The starting design, a 91-residue minibinder, lay against a DUF2442 domain-containing protein from Gammaproteobacteria, mainly through its fourth helix and C-terminal loop. All structures and outcomes described here were computed by a model, not measured.

Target sequence: MVITVKAAKYLENYRLSLVFDSGESGHVDLQDLVFKYDAASPLRDINYFKTFRLDEWATVIWDCGFDVSPETLYERATGKRVNWLQ

Starting sequence: LSRVQRLALSQLEKYLKLAKKLGASEDVIRQAEDIMEAIARMGDDPEMALKIMRQLRKIGKKVDSKVIKIGLRKAHSIFKDFYPDLPSYPQ

Here is the predicted structure of the unmutated complex.
């Protein structure tokens, strides 16, 4: 299964609204990741968090180098699992 | 080979095989084989993992094959799962 983020919008706090190429959509809360990893520490500033972009791989990225894979976003937004080997 | 290497190579091999069947150019096949060799030879340290992740993204931007792009992205996602703290987006 190939997961692609079609659109991402800021909601509030550390939450995004996502639409996937499957037509599925959902909300994701990234607060735990933002505060867990040193690489994500710039994102703790909400104004910086809002500067996310989708790159050509349709991943959510920030200029500081932190990104979140489409598969992680999909699982968090939909509650469904991605099988890496299928 | 480590688990991350095995999983990433398995995905790349799968999509490379499909790309060959679909007539991918020699140049595209070579680029995919080069990164697979790099993954196969990588050491077990975060610095090498970061270089691999950045190379996967860099090649994924350039290649002219939809199938290979998918394989490269899956390999990158596998590495990201094993090294979630690494800032893999190249500037």
């Amino acid at each position: 299964m190939v997961i692609t983020v079609k659109a991402a919008k800021y909601l509030e706090n550390y939450r995004l609204s996502l639409v996937f190429d499957s037509g599925e959509s959902g909300h994701v809360d990234l607060q735990d990741l933002v505060f867990k990893y040193d690489a994500a520490s710039p994102l703790r500033d909400i104004n910086y968090f809002k500067t996310f972009r989708l790159d050509e791989w349709a991943t959510v990225i920030w200029d500081c180098g932190f990104d979140v894979s489409p598969e992680t976003l999909y699982e968090r937004a939909t509650g469904k699992r991605v099988n890496w080997l299928q | 080979l480590s688990r991350v290497q095995r999983l990433a190579l398995s995905q790349l091999e799968k999509y490379l095989k499909l790309a060959k069947k679909l007539g991918a150019s020699e140049d595209v096949i070579r680029q995919a084989e080069d990164i697979m060799e790099a993954i196969a030879r990588m050491g077990d340290d975060p610095e090498m993992a970061l270089k691999i992740m950045r190379q996967l993204r860099k090649i994924g931007k350039k290649v002219d094959s939809k199938v290979i792009k998918i394989g490269l992205r899956k390999a990158h996602s596998i590495f990201k799962d094993f090294y979630p703290d690494l800032p893999s987006y190249p500037q």

On helix 4, R73, H76 and L72 rested against target W57, while S77, I78 and D81 met target W84. Salt bridges joined R73 to target E71, K80 to target D67, and R57 of helix 3 to target D55 and D67. Helix 1 reached target W84 and L85, and the loop ran past target Y37, G65 and I61. Every substitution was made in the binder, on the running best.

## Variant 1: Q11D+K74Q

Q11D+K74Q left predicted affinity about the same and was not kept. Q11 and K74 had hydrogen-bonded to the backbones of target W84 and M1, respectively. The shorter D11 found no lasting partner and Q74 only brushed the target, suggesting that those bonds were dispensable.

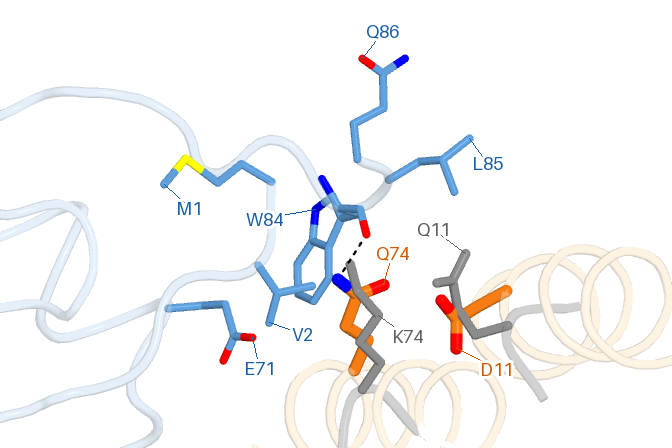
K74Q and Q11D near target M1, V2, E71 and W84, with old side chains gray, new ones orange and target residues blue. The close-ups each come from a single predicted structure, whose polar contacts are dashed; some don't hold up in repeat predictions, and the text doesn't count them.

## Variant 2: L7M+K74L

L7M+K74L was predicted to strengthen binding and became the running best. M7, in helix 1, exchanged contact with target L85 for a light touch on W84, while L74 gave up the M1 bond to lie against W84. Nonpolar cover for that tryptophan may have helped, although neither substitution was tested alone.

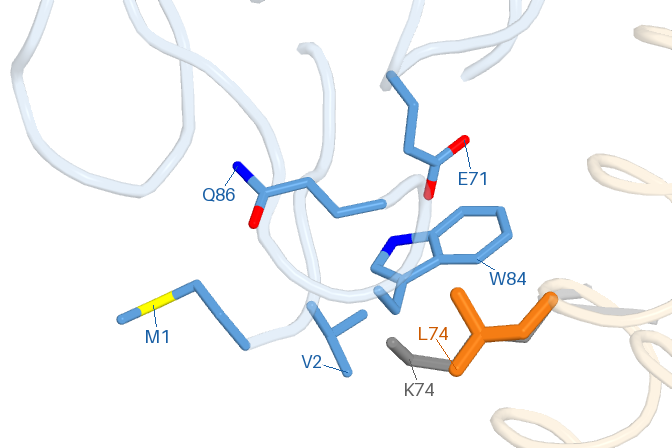
K74L beside target M1, V2, E71 and W84.

## Variant 3: L72F+L74D

With L72F+L74D, predicted affinity decreased. L72 had grazed target W57 and L74 had lain against target W84, but the variant could not be placed reliably. A carboxylate would plausibly suit the site poorly, with target E71 nearby, though the larger F72 may also have contributed.

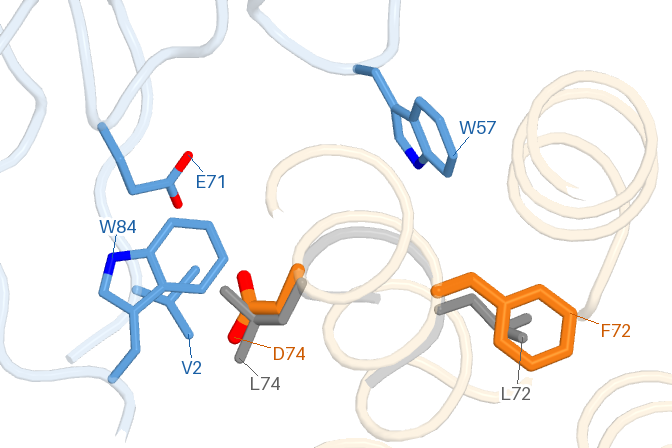
L74D and L72F with target V2, W57, E71 and W84.

## Variant 4: L74F

L74F came out behind in the prediction. Phenylalanine retained leucine's contact with target W84 and also reached V2 and E71. Broader contact was therefore no advantage, perhaps because the rigid ring fitted less comfortably than leucine.

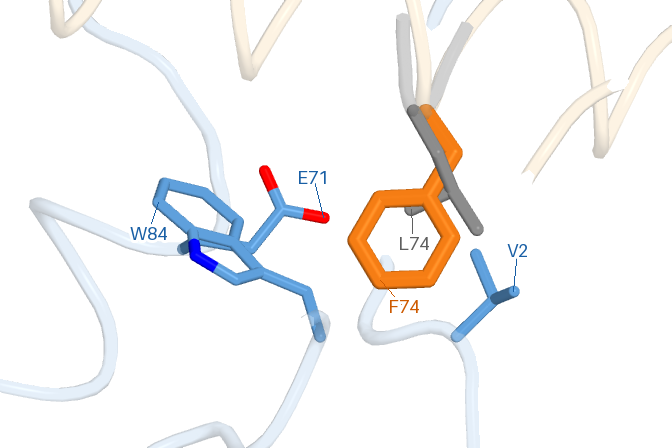
L74F among target V2, E71 and W84.

## Variant 5: L72Q+I78L

L72Q+I78L was predicted to impair binding severely, and its position on the target was uncertain. One substitution put a polar group near target W57, and the other altered the branching of a side chain against target W84. Either could have disturbed how helix 4 sat.

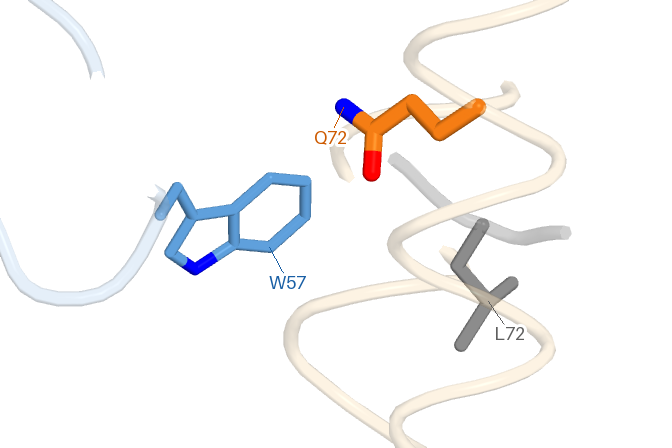
L72Q beside target W57.

## Variant 6: R57I+I78H

By the model, R57I+I78H was far less likely to bind. R57 had lain against target W57 and paired with D55 and D67, salt bridges that isoleucine cannot form. H78 also brought a polar ring to the position facing target W84. No dependable structure emerged to separate these effects.

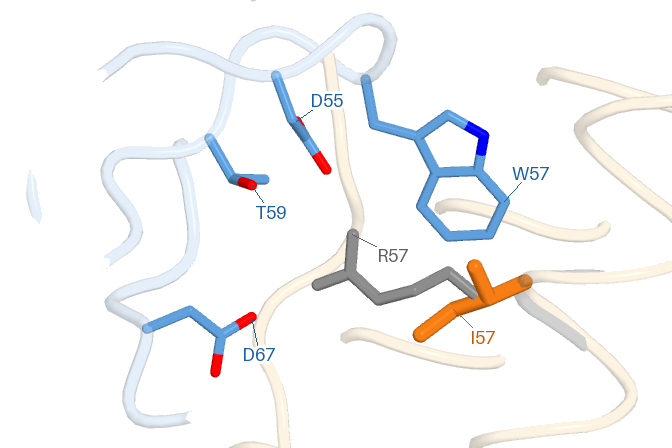
R57I, laid onto the earlier pose, with target D55, W57 and D67.

## Variant 7: M7W+S77W

Predicted affinity fell sharply with M7W+S77W, and no clear binding mode remained. M7 had only skimmed target W84, whereas S77 had touched it and hydrogen-bonded to target E71. Tryptophan probably overfilled the serine's space, although W7 added bulk as well.

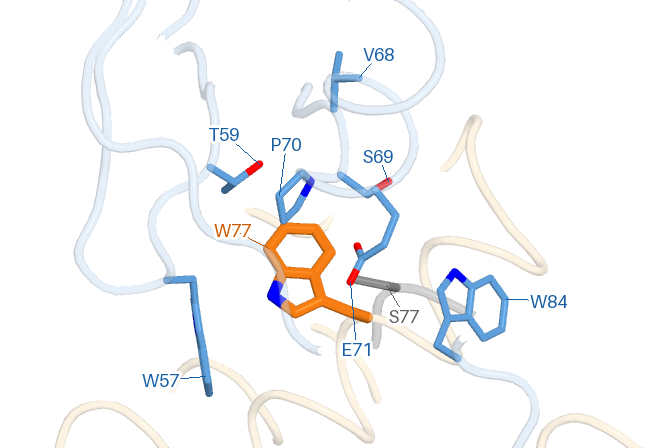
S77W among target W57, P70, E71 and W84.

## Variant 8: R57I+Y89E

R57I+Y89E was predicted to weaken binding, and the modelled arrangement was unreliable. The arginine's charge was again removed, while Y89, which had rested on target D55 and I61, became acidic. Both substitutions made the binder more negative opposite an acidic surface, a plausible source of the decline.

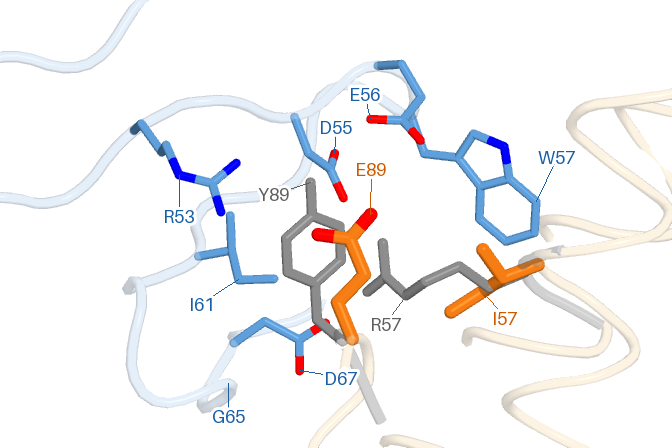
Y89E and R57I near target R53, D55, I61 and D67.

## Variant 9: D27K+I78V

D27K+I78V came out ahead in the prediction and was carried forward. Position 27, in helix 2, had no persistent target contact before or after, and the smaller V78 met target W84 just as isoleucine had. The contacts did not explain the gain.

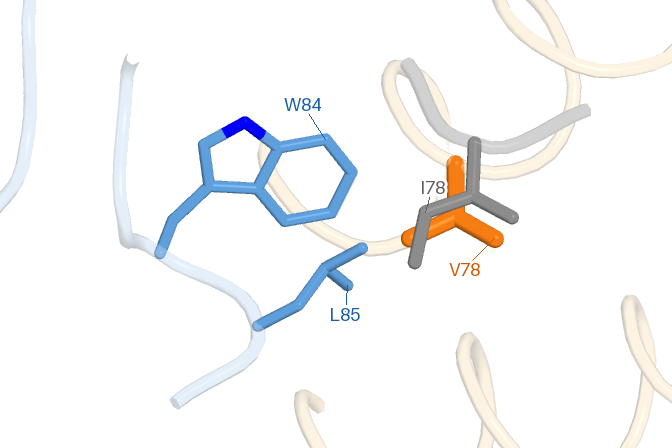
I78V beside target W84 and L85.

## Variant 10: V78I+D81S

V78I+D81S made no appreciable difference to predicted binding, so the running best stood. The restored isoleucine still met target W84. S81 touched target L85, whereas D81 had lacked a stable partner in the running best. In this pairing, the model tolerated losing the aspartate.

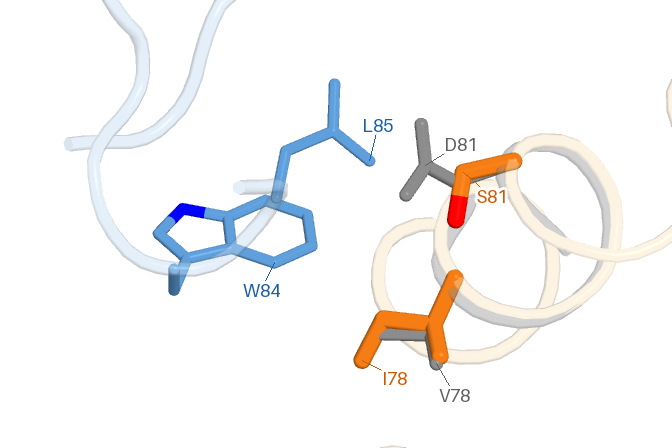
V78I and D81S with target W84 and L85.

## Variant 11: Q11E+Y89L

Q11E+Y89L was predicted to improve binding greatly and became the running best. E11 stayed against target W84. L89 kept tyrosine's packing with target I61 and G65 but lost its hydrogen bonds to R53 and the G65 backbone, suggesting that nonpolar contact sufficed there. Elsewhere, M7 settled onto target W84, D81 bonded to target S69 while nearing the like-charged E71, and R57 lost its bridge to target D67. Neither substitution could be credited alone.

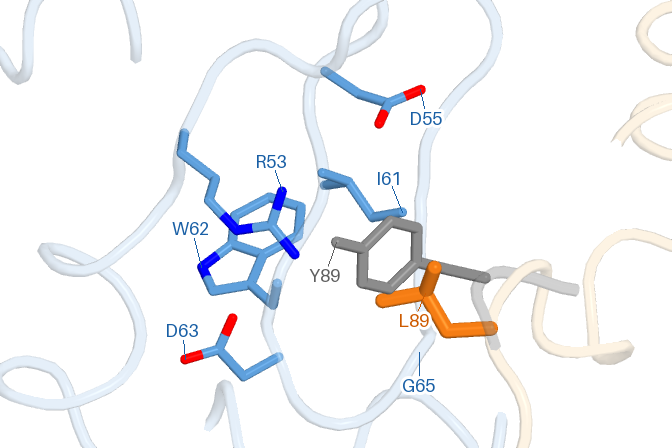
Y89L near target R53, I61 and G65.

## Variant 12: R73Y

R73Y caused a large decrease in predicted affinity, and the model could no longer place the binder with confidence. Arginine had hydrogen-bonded to the backbone of target I3, lain against W57 and formed a salt bridge with E71. Tyrosine lacks the charge and flexibility that this combination probably required.

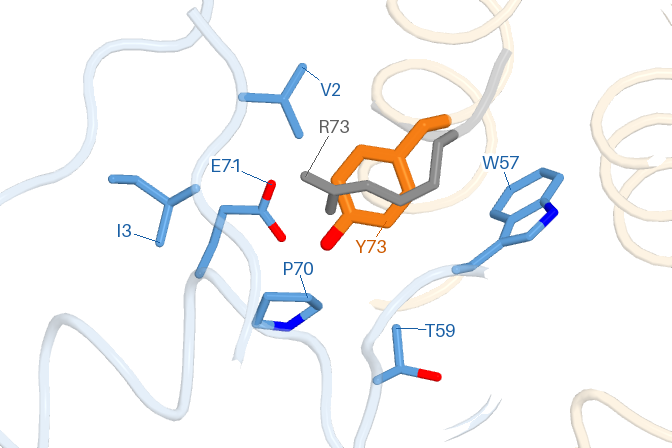
R73Y among target I3, W57 and E71.

## Variant 13: R3L+L89N

R3L+L89N finished far behind in the prediction. L3, in helix 1, lost arginine's faint contact with target W84 and Q86, and N89 touched target I61 but no longer G65. E11 also left target W84, and the bond from D81 to target S69 disappeared. A polar amide may have covered the I61 patch poorly, though R3L could share responsibility.

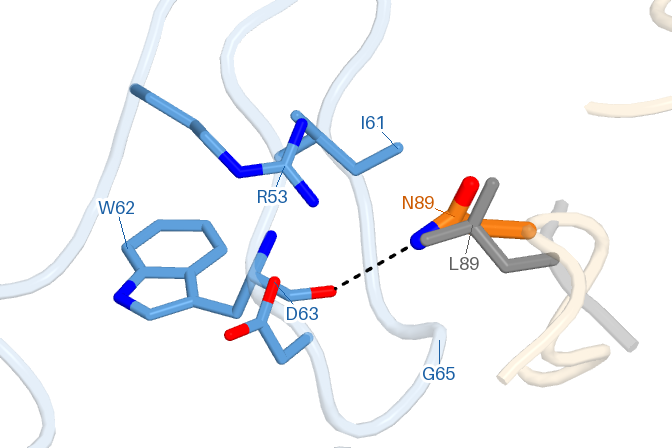
L89N near target I61 and G65.

## Variant 14: H76N

H76N was predicted to weaken binding markedly. Asparagine kept histidine's contact with target W57 and added a hydrogen bond to D67, but the binder shifted. Although some contacts formed elsewhere, V78 left target W84 and D81 lost target S69. The histidine ring may have held helix 4 in register against W57.

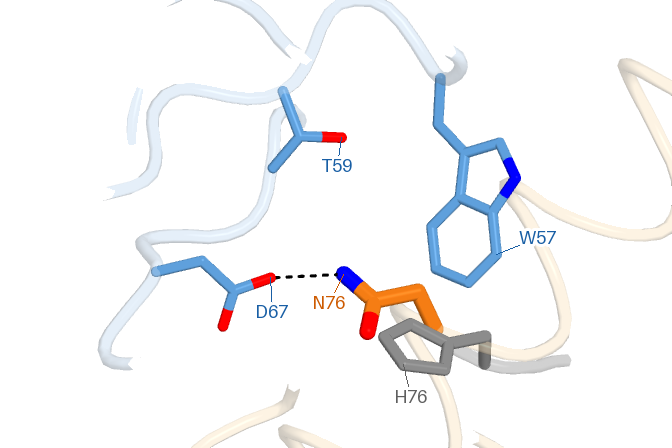
H76N beside target W57, T59 and D67.

## Variant 15: F82L+P84G

F82L+P84G was much less likely to bind, by the model, and yielded no trustworthy complex. F82, on helix 4, had grazed target W84, and the binder's P84 had rested on target Y37. Glycine removes that ring contact and may have loosened the loop, but the effect of L82 was not separable.

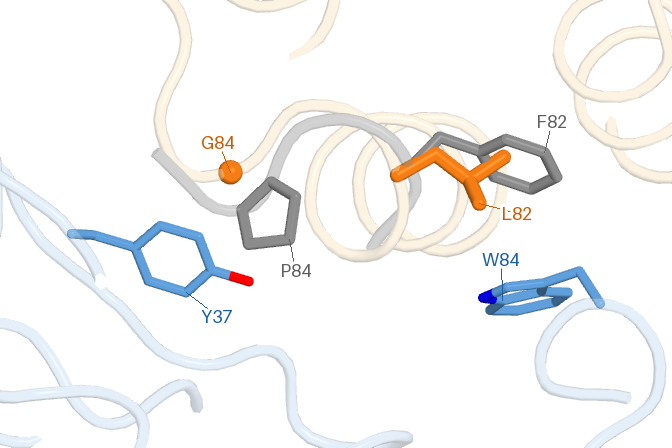
P84G and F82L, laid onto the earlier pose, with target Y37 and W84.

## Variant 16: R73H+L86A

For R73H+L86A, predicted binding was severely impaired and the placement doubtful. The loop residue L86 had made only marginal contact with target D67. Histidine, shorter than arginine and mostly neutral, probably could not link target I3 and E71, consistent with the result for R73Y.

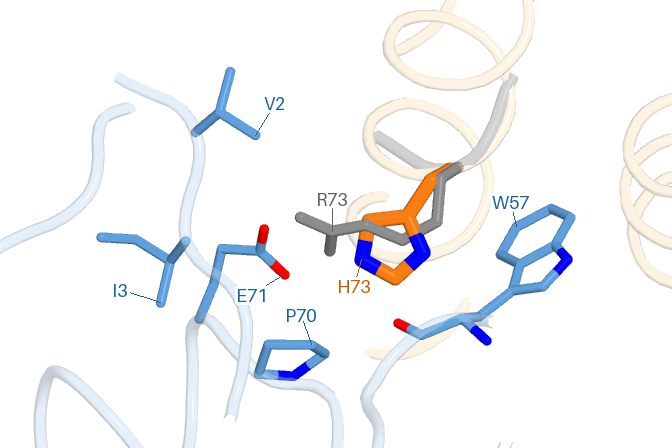
R73H, laid onto the earlier pose, with target I3, W57 and E71.

## Variant 17: I68L

Predicted affinity increased with I68L, which was retained. Neither residue engaged the target consistently, but R73 gained contact with target P70, Q91 bonded to the backbone of target C64, and D85 approached the like-charged target D38. The benefit was presumably indirect, perhaps because leucine favors helices and adjusted helix 4.

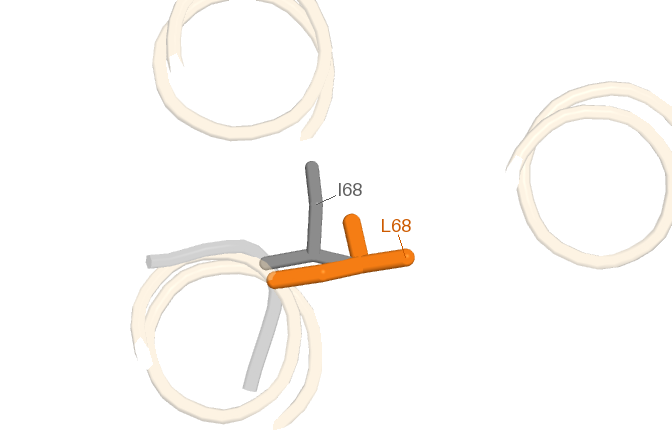
I68L, with no target residue close enough to be drawn.

## Variant 18: L22K+L56M

L22K+L56M was predicted to impair binding. Position 22, in helix 1, stayed clear of the target, and M56, in helix 3, skimmed target W57 as leucine had. D81 lost its packing against target W84, but the contacts gave no direct reason for the decline.

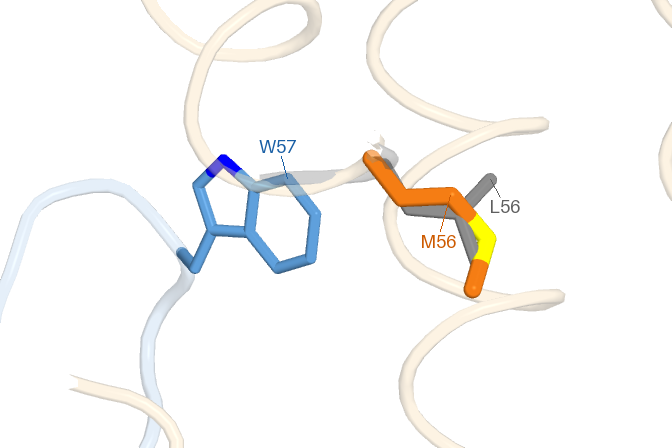
L56M beside target W57.

## The resulting design

Variant 17 was the best overall, carrying L7M+Q11E+D27K+I68L+K74L+I78V+Y89L. It came out far ahead of the starting design in the prediction, with a confidently modelled interface.

Final sequence: LSRVQRMALSELEKYLKLAKKLGASEKVIRQAEDIMEAIARMGDDPEMALKIMRQLRKIGKKVDSKVLKIGLRLAHSVFKDFYPDLPSLPQ

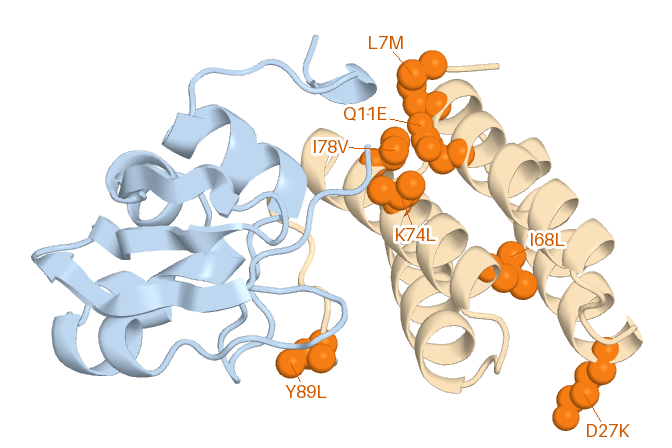
The final complex, with the target pale blue, the binder pale orange and side chains differing from the start as orange spheres.

## What the predictions favor

The predictions favored a binder built around the target's two tryptophans, W57 and W84. At W57, single substitutions gave the clearest support to arginine at binder position 73, which also reached target I3 and E71, and to histidine at 76. Basic residues at 57, 61 and 80 complemented target D55 and D67, although none was tested alone.

Around target W84, the preferred designs had moderately sized nonpolar residues (M7, L74 and V78), with a small serine at 77 bonding to target E71. In the loop, they had proline at 84 against target Y37 and leucine at 89 against target I61 and G65. Leucine was also favored at 68, without direct contact.

The predictions argued against phenylalanine at 74 and against replacing R73 with tyrosine or H76 with asparagine. Paired substitutions suggested, less firmly, avoiding bulk at 77, acidic residues at 74 or 89, asparagine at 89, glycine at 84 and loss of charge at 57.